# Tuning a minibinder against a Campylobacter CDC27 family protein

The target is a CDC27 family protein from Campylobacter, and the sequence used here may be just one domain of it.

Target sequence: MPPQTVSNRNYTKVENTQKRGKVIIKTAPLKVDKNSLEEKFYASNDILYSLKLAQNAYDNRRYDEAIKWALISNEIDKDSAKSWIIFAKANYKKGNKQDALIALENFNSRVSNPEVIATIKQMKNGDLR

Starting binder, 63 residues: MSFLEAARRIKRAYKRGEGPEELARLASLAPIEFQPFARKFLRTLLETGDYSKFYGALDDVLD

The site is mostly helical. It combines hydrophobic target residues, including Ile67, Leu71, Ile72 and Phe87, with charged ones such as Asp64, Lys68, Glu75 and Asp99. The binder meets it mainly through its second and third helices.

Each design makes one substitution in the baseline, the best binder so far. All structures and binding effects are computed estimates that only experiments could confirm.

1. Benchmarked against the starting baseline, the Glu21→Tyr variant ranks about equally for predicted binding. The binder's Glu21, on helix 2, has no steady contact with the target, whereas tyrosine lies against the target's Asp64 and Lys68. Reaching the surface is evidently not enough, and the baseline stays.

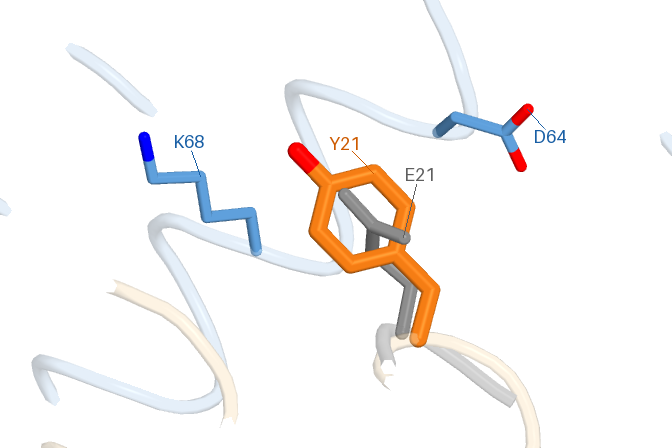
Glu21→Tyr beside the target's Asp64 and Lys68, with the old side chain in gray, the new one in orange and target residues in blue. Here and below, any dashes link polar atoms that lie close in one sampled model; the text follows the consensus of the predictions, so the two can differ.

2. As a variant of the baseline, Leu42→Ile is predicted to be a far stronger binder. On helix 3, leucine makes no lasting target contact, and isoleucine only grazes the target's Leu71. The binder's Arg9 also gains a salt bridge to the target's Asp99. So little direct contact hardly explains the gain, which may come from how the binder's own helices fit together. This becomes the baseline.

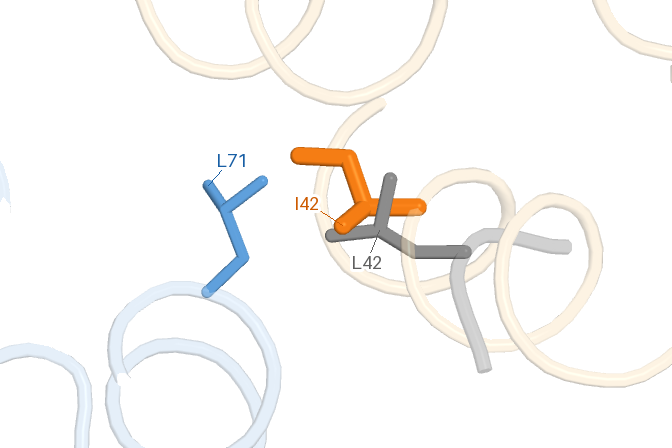
Leu42→Ile with the target's Leu71.

3. Following Leu29→Ile, the target is expected to be bound better than by the baseline. This helix 2 position keeps the target's Phe87 and Asp99 but gives up Ile102 and Ala103. Meanwhile the binder's Arg25, Ser28 and Leu46 gain packing against the target's Asn91, Phe87 and Lys68, respectively. Isoleucine, which branches closer to the backbone, may let its neighbors settle in. It is carried forward.

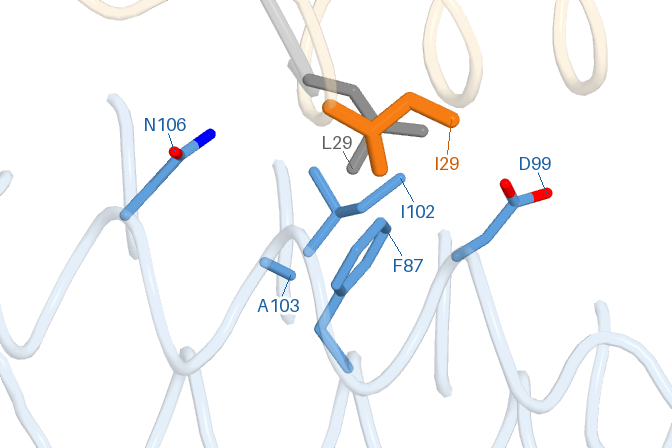
Leu29→Ile with the target's Phe87, Asp99, Ile102 and Ala103.

4. Ile42→Val probably impairs binding, according to the prediction. Valine brushes the target's Leu71 just as isoleucine does, but the binder's Ser28 loses contact with the target's Trp84. Being one carbon smaller may leave the helices less well supported. Ile42 stays.

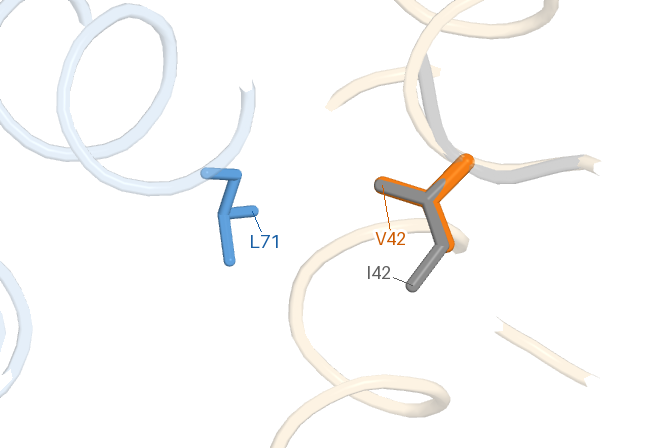
Ile42→Val with the target's Leu71.

5. Against the baseline, the Glu21→Ile variant ranks far higher for predicted binding. Where glutamate has no steady partner, isoleucine nestles against the target's Asp64, Ile67 and Lys68. The binder's Arg25, Ser28 and Leu46 also pick up the target's Ile67, Leu71 and Ile72, respectively. Hydrophobic contact with Ile67, which tyrosine did not make, plausibly matters. This is the new baseline, carrying isoleucine at 21, 29 and 42.

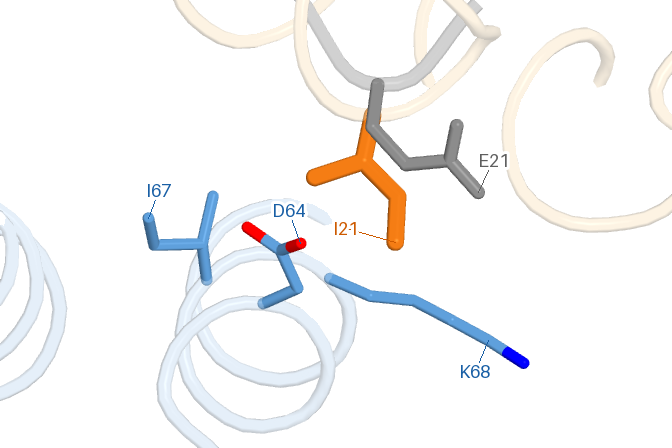
Glu21→Ile with the target's Asp64, Ile67 and Lys68.

6. The Arg25→Leu variant is modelled as a far weaker binder than the baseline. From helix 2, arginine lies along the target's Ile67, Phe87 and Asn91, hydrogen-bonds to Asn91 and forms a salt bridge with Asp99. Leucine keeps only Phe87, and nearby binder residues lose contacts too. A purely hydrophobic side chain cannot supply the polar bonds, which likely contributes to the drop.

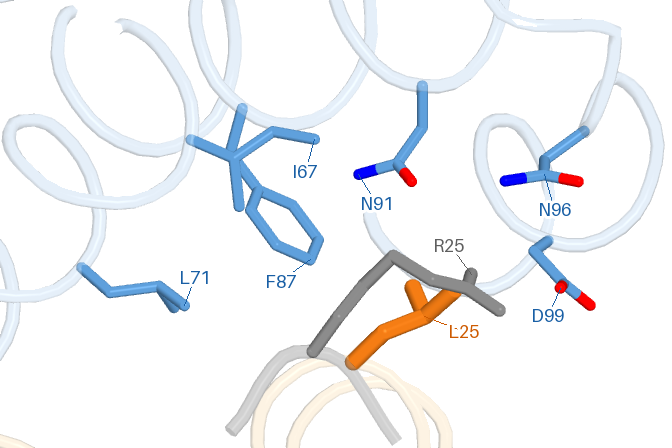
Arg25→Leu with the target's Ile67, Phe87, Asn91 and Asp99.

7. After Glu47→Asn, the target is predicted to be bound less well than by the baseline. Glutamate, on helix 3, rests against the target's Tyr42 and hydrogen-bonds to it. The shorter, neutral asparagine only skims Tyr42 and Ile72, suggesting that this bond needs glutamate's reach or charge.

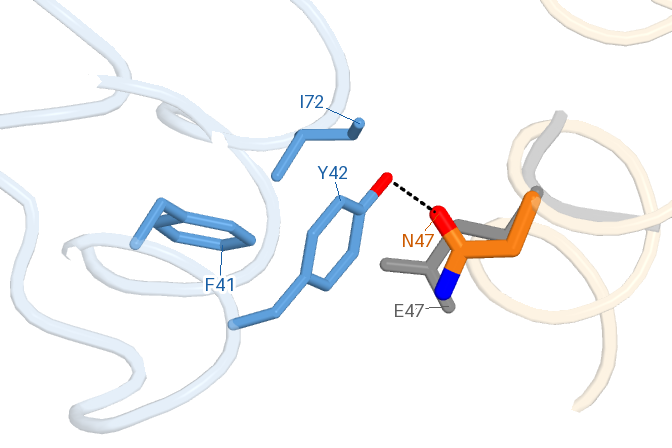
Glu47→Asn with the target's Phe41, Tyr42 and Ile72.

8. Ile21→Ala is expected to impair binding severely. Alanine holds none of isoleucine's contacts with the target's Asp64, Ile67 and Lys68, and the binder shifts on the surface. A lone methyl group seems too small to anchor this part of helix 2.

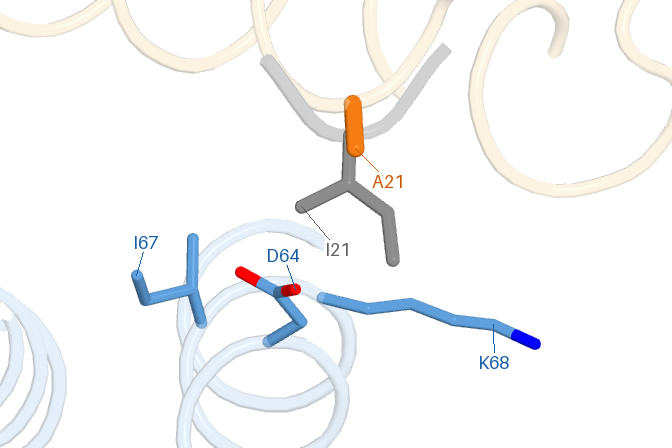
Ile21→Ala with the target's Asp64, Ile67 and Lys68.

9. Benchmarked against the baseline, the Ala24→Val variant ranks lower for predicted binding. On helix 2, valine turns alanine's glancing touch of the target's Leu71 into real packing. However, the binder shifts, and despite new contacts elsewhere, its Ile21 leaves the target's Asp64 and Ile67. The extra bulk may act as a wedge.

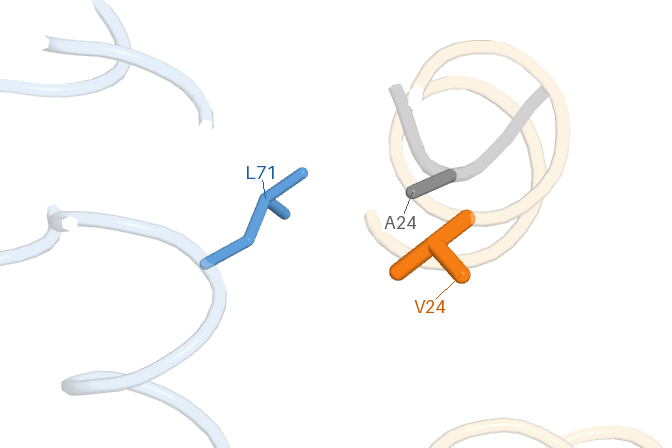
Ala24→Val with the target's Leu71.

10. As a variant of the baseline, Ile21→Val is computed to be about as effective a binder. Valine lets go of the target's Lys68 but keeps Asp64 and Ile67, supporting the idea that Ile67 is the more valuable partner. With no clear gain, Ile21 stays.

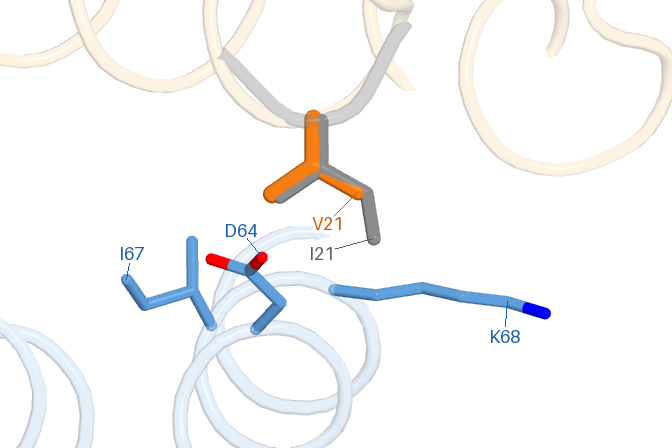
Ile21→Val with the target's Asp64, Ile67 and Lys68.

11. Following Ser28→Trp, predicted binding is far worse than the baseline's. Serine, on helix 2, sits against the target's Leu71 and Phe87. Tryptophan keeps Leu71 and trades Phe87 for Asn74 and Trp84, while the binder's Arg43 loses packing against the target's Phe41 and Glu75. The large ring probably crowds a close-fitting spot.

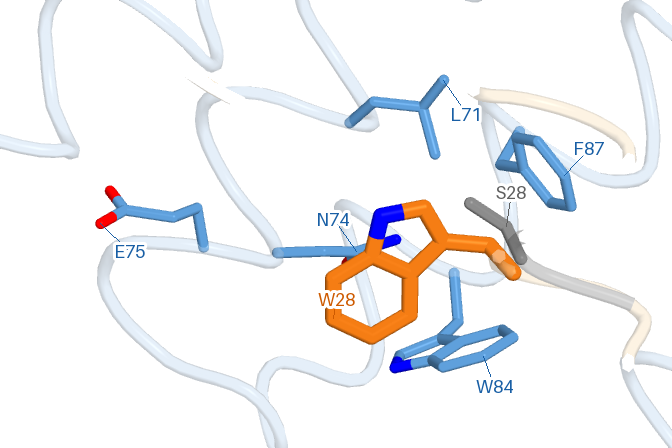
Ser28→Trp with the target's Leu71, Asn74, Trp84 and Phe87.

12. Arg39→Val probably impairs binding greatly, the modelling suggests. Arginine reaches from helix 3 to hydrogen-bond with the backbone of the target's Asn74 and Glu75, and it lies against Lys78. Valine, short and without side-chain donors, makes no steady target contact.

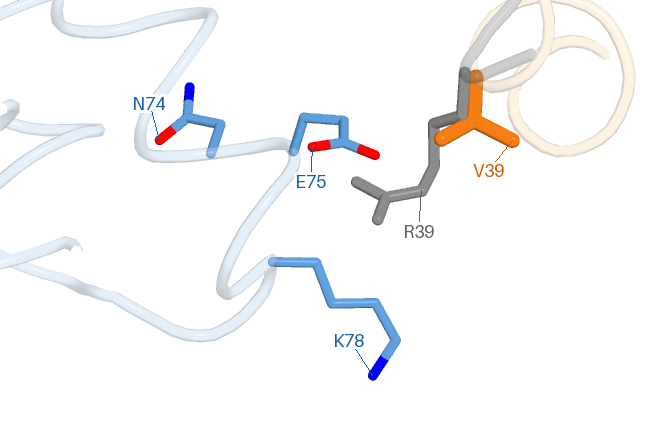
Arg39→Val with the target's Asn74, Glu75 and Lys78.

13. Compared with the baseline, the Leu46→Ile variant ranks lower for predicted binding. Both side chains, on helix 3, contact the target's Lys68, Leu71 and Ile72. The differences lie elsewhere: among them, the binder's Ile21 loses the target's Asp64 and Ile67. Moving the branch point may subtly alter how the binder sits.

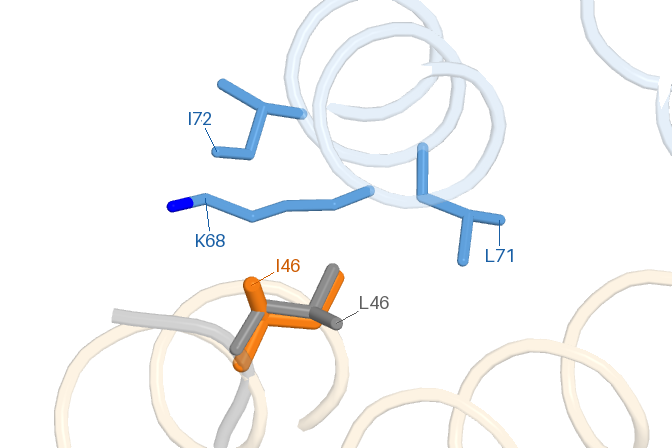
Leu46→Ile with the target's Lys68, Leu71 and Ile72.

14. The Ile29→Leu variant is predicted to be a weaker binder than the baseline. Restoring the original leucine regains the target's Ala103, but the binder's Ser28 comes away from the target's Leu71 and Phe87. As in design 3, isoleucine's advantage seems to lie in how its neighbors fit.

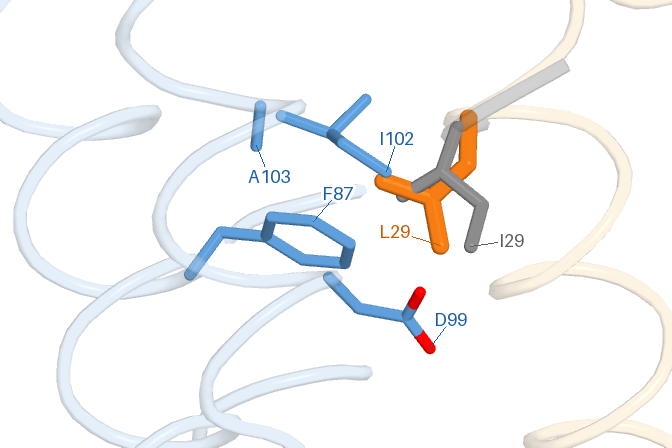
Ile29→Leu with the target's Phe87, Asp99, Ile102 and Ala103.

15. After Ile42→Ala, the target is expected to be bound far less well than by the baseline. The faint contact with the target's Leu71 disappears, and the binder's Ser28 and Arg39 lose contacts as well. Since valine and leucine also trail isoleucine, both size and shape appear to matter here, perhaps for supporting the interface from behind.

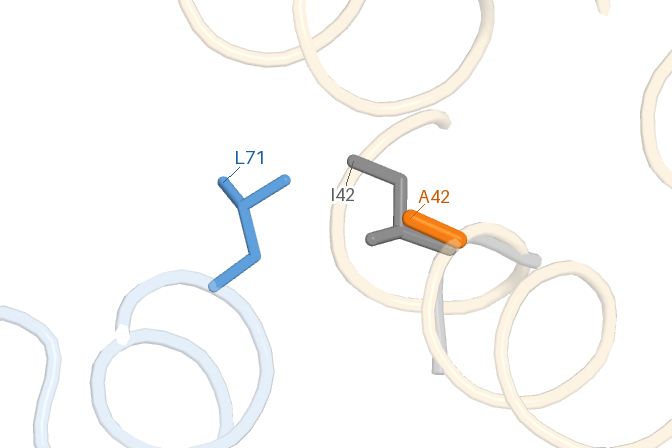
Ile42→Ala with the target's Leu71.

16. Arg25→Lys is predicted to impair binding badly. Lysine preserves the salt bridge to the target's Asp99 and the contact with Phe87, but loses Ile67 and Asn91, hydrogen bond included. Positive charge alone seems unable to replace arginine's longer reach and broad guanidinium group.

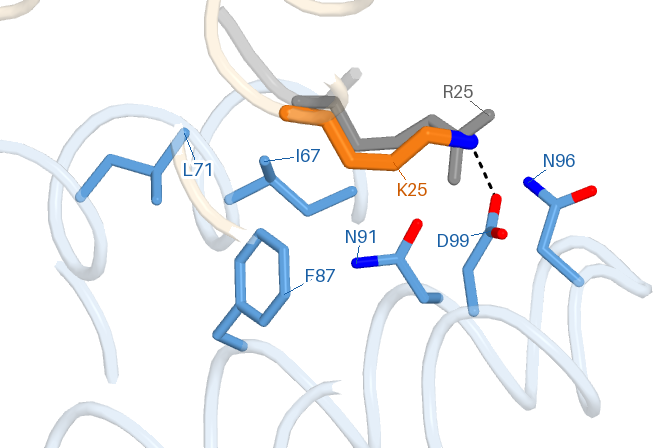
Arg25→Lys with the target's Ile67, Phe87, Asn91 and Asp99.

17. Benchmarked against the baseline, the Ile21→Asp variant ranks far lower for predicted binding. Aspartate forms a salt bridge with the target's Lys68 but abandons Asp64 and Ile67. The ion pair apparently cannot repay the lost hydrophobic packing, and the target's Asp64 may repel the new charge.

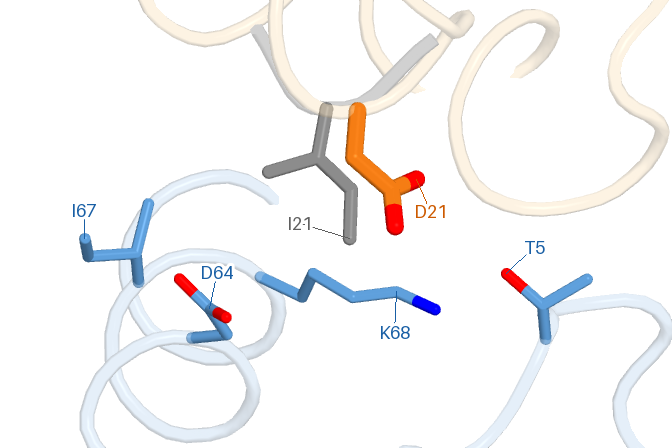
Ile21→Asp with the target's Asp64, Ile67 and Lys68.

18. As a variant of the baseline, Arg39→Glu is modelled as a far weaker binder. Glutamate makes a salt bridge with the target's Lys78 but cannot donate hydrogen bonds to the backbone of Asn74 and Glu75. Valine loses those bonds too, so they are probably what makes arginine valuable here.

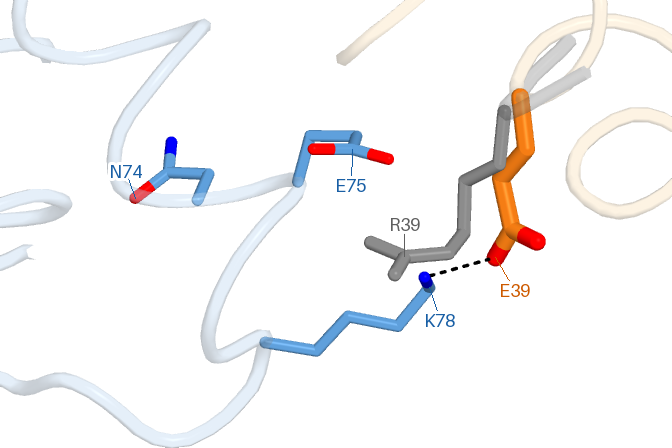
Arg39→Glu with the target's Asn74, Glu75 and Lys78.

19. Following Arg25→Tyr, predicted binding is far worse than the baseline's. Arginine ties together the target's Ile67, Phe87, Asn91 and Asp99, whereas the tyrosine variant cannot be placed reliably on the target. There are therefore no trustworthy new contacts to explain the drop.

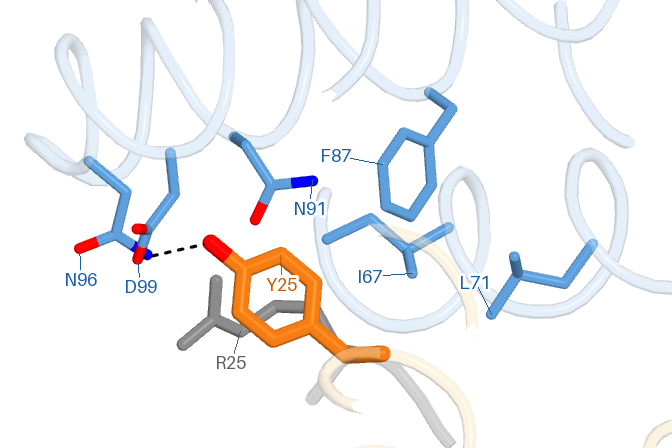
Arg25→Tyr with the target's Ile67, Phe87, Asn91 and Asp99.

The best overall is design 5, which carries Glu21→Ile/Leu29→Ile/Leu42→Ile. It is predicted to bind far better than the starting binder, and its interface is modelled with confidence.

Final sequence: MSFLEAARRIKRAYKRGEGPIELARLASIAPIEFQPFARKFIRTLLETGDYSKFYGALDDVLD

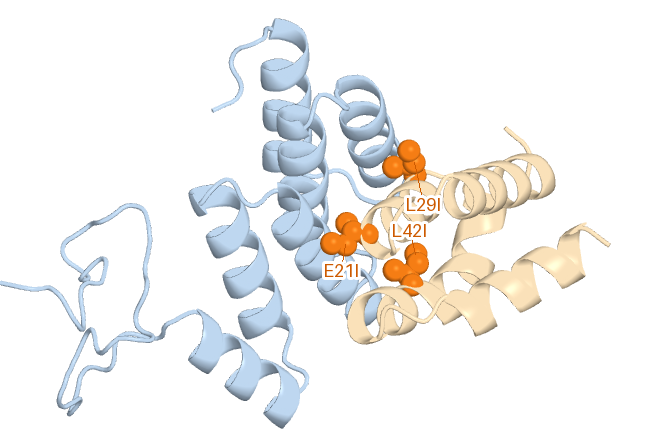
The final complex, with the target in pale blue, the binder in pale orange and the side chains that differ from the start as orange spheres.

So what does this target want? On the binder's helix 2, the predictions favor isoleucine or valine at 21 to cover the target's Ile67, and arginine at 25 to engage the target's Phe87, Asn91 and Asp99. They prefer the small Ala24 and Ser28 beside the target's Leu71, and isoleucine over leucine at 29.

On helix 3, they favor arginine at 39 to bond with the target's backbone, leucine at 46 against the target's Leu71 and Ile72, and glutamate at 47 for the target's Tyr42. Isoleucine is preferred at 42, although it scarcely meets the target. The binder's Arg43 bonds with the target's Asn45 and Glu75, but no substitution tests its importance.

The predictions argue against adding bulk at 24 or 28, shrinking 21 or 42 to alanine, and replacing Arg25, even with lysine. They also discourage acidic residues at 21 or 39, where a new salt bridge to a target lysine does not make up for what is lost.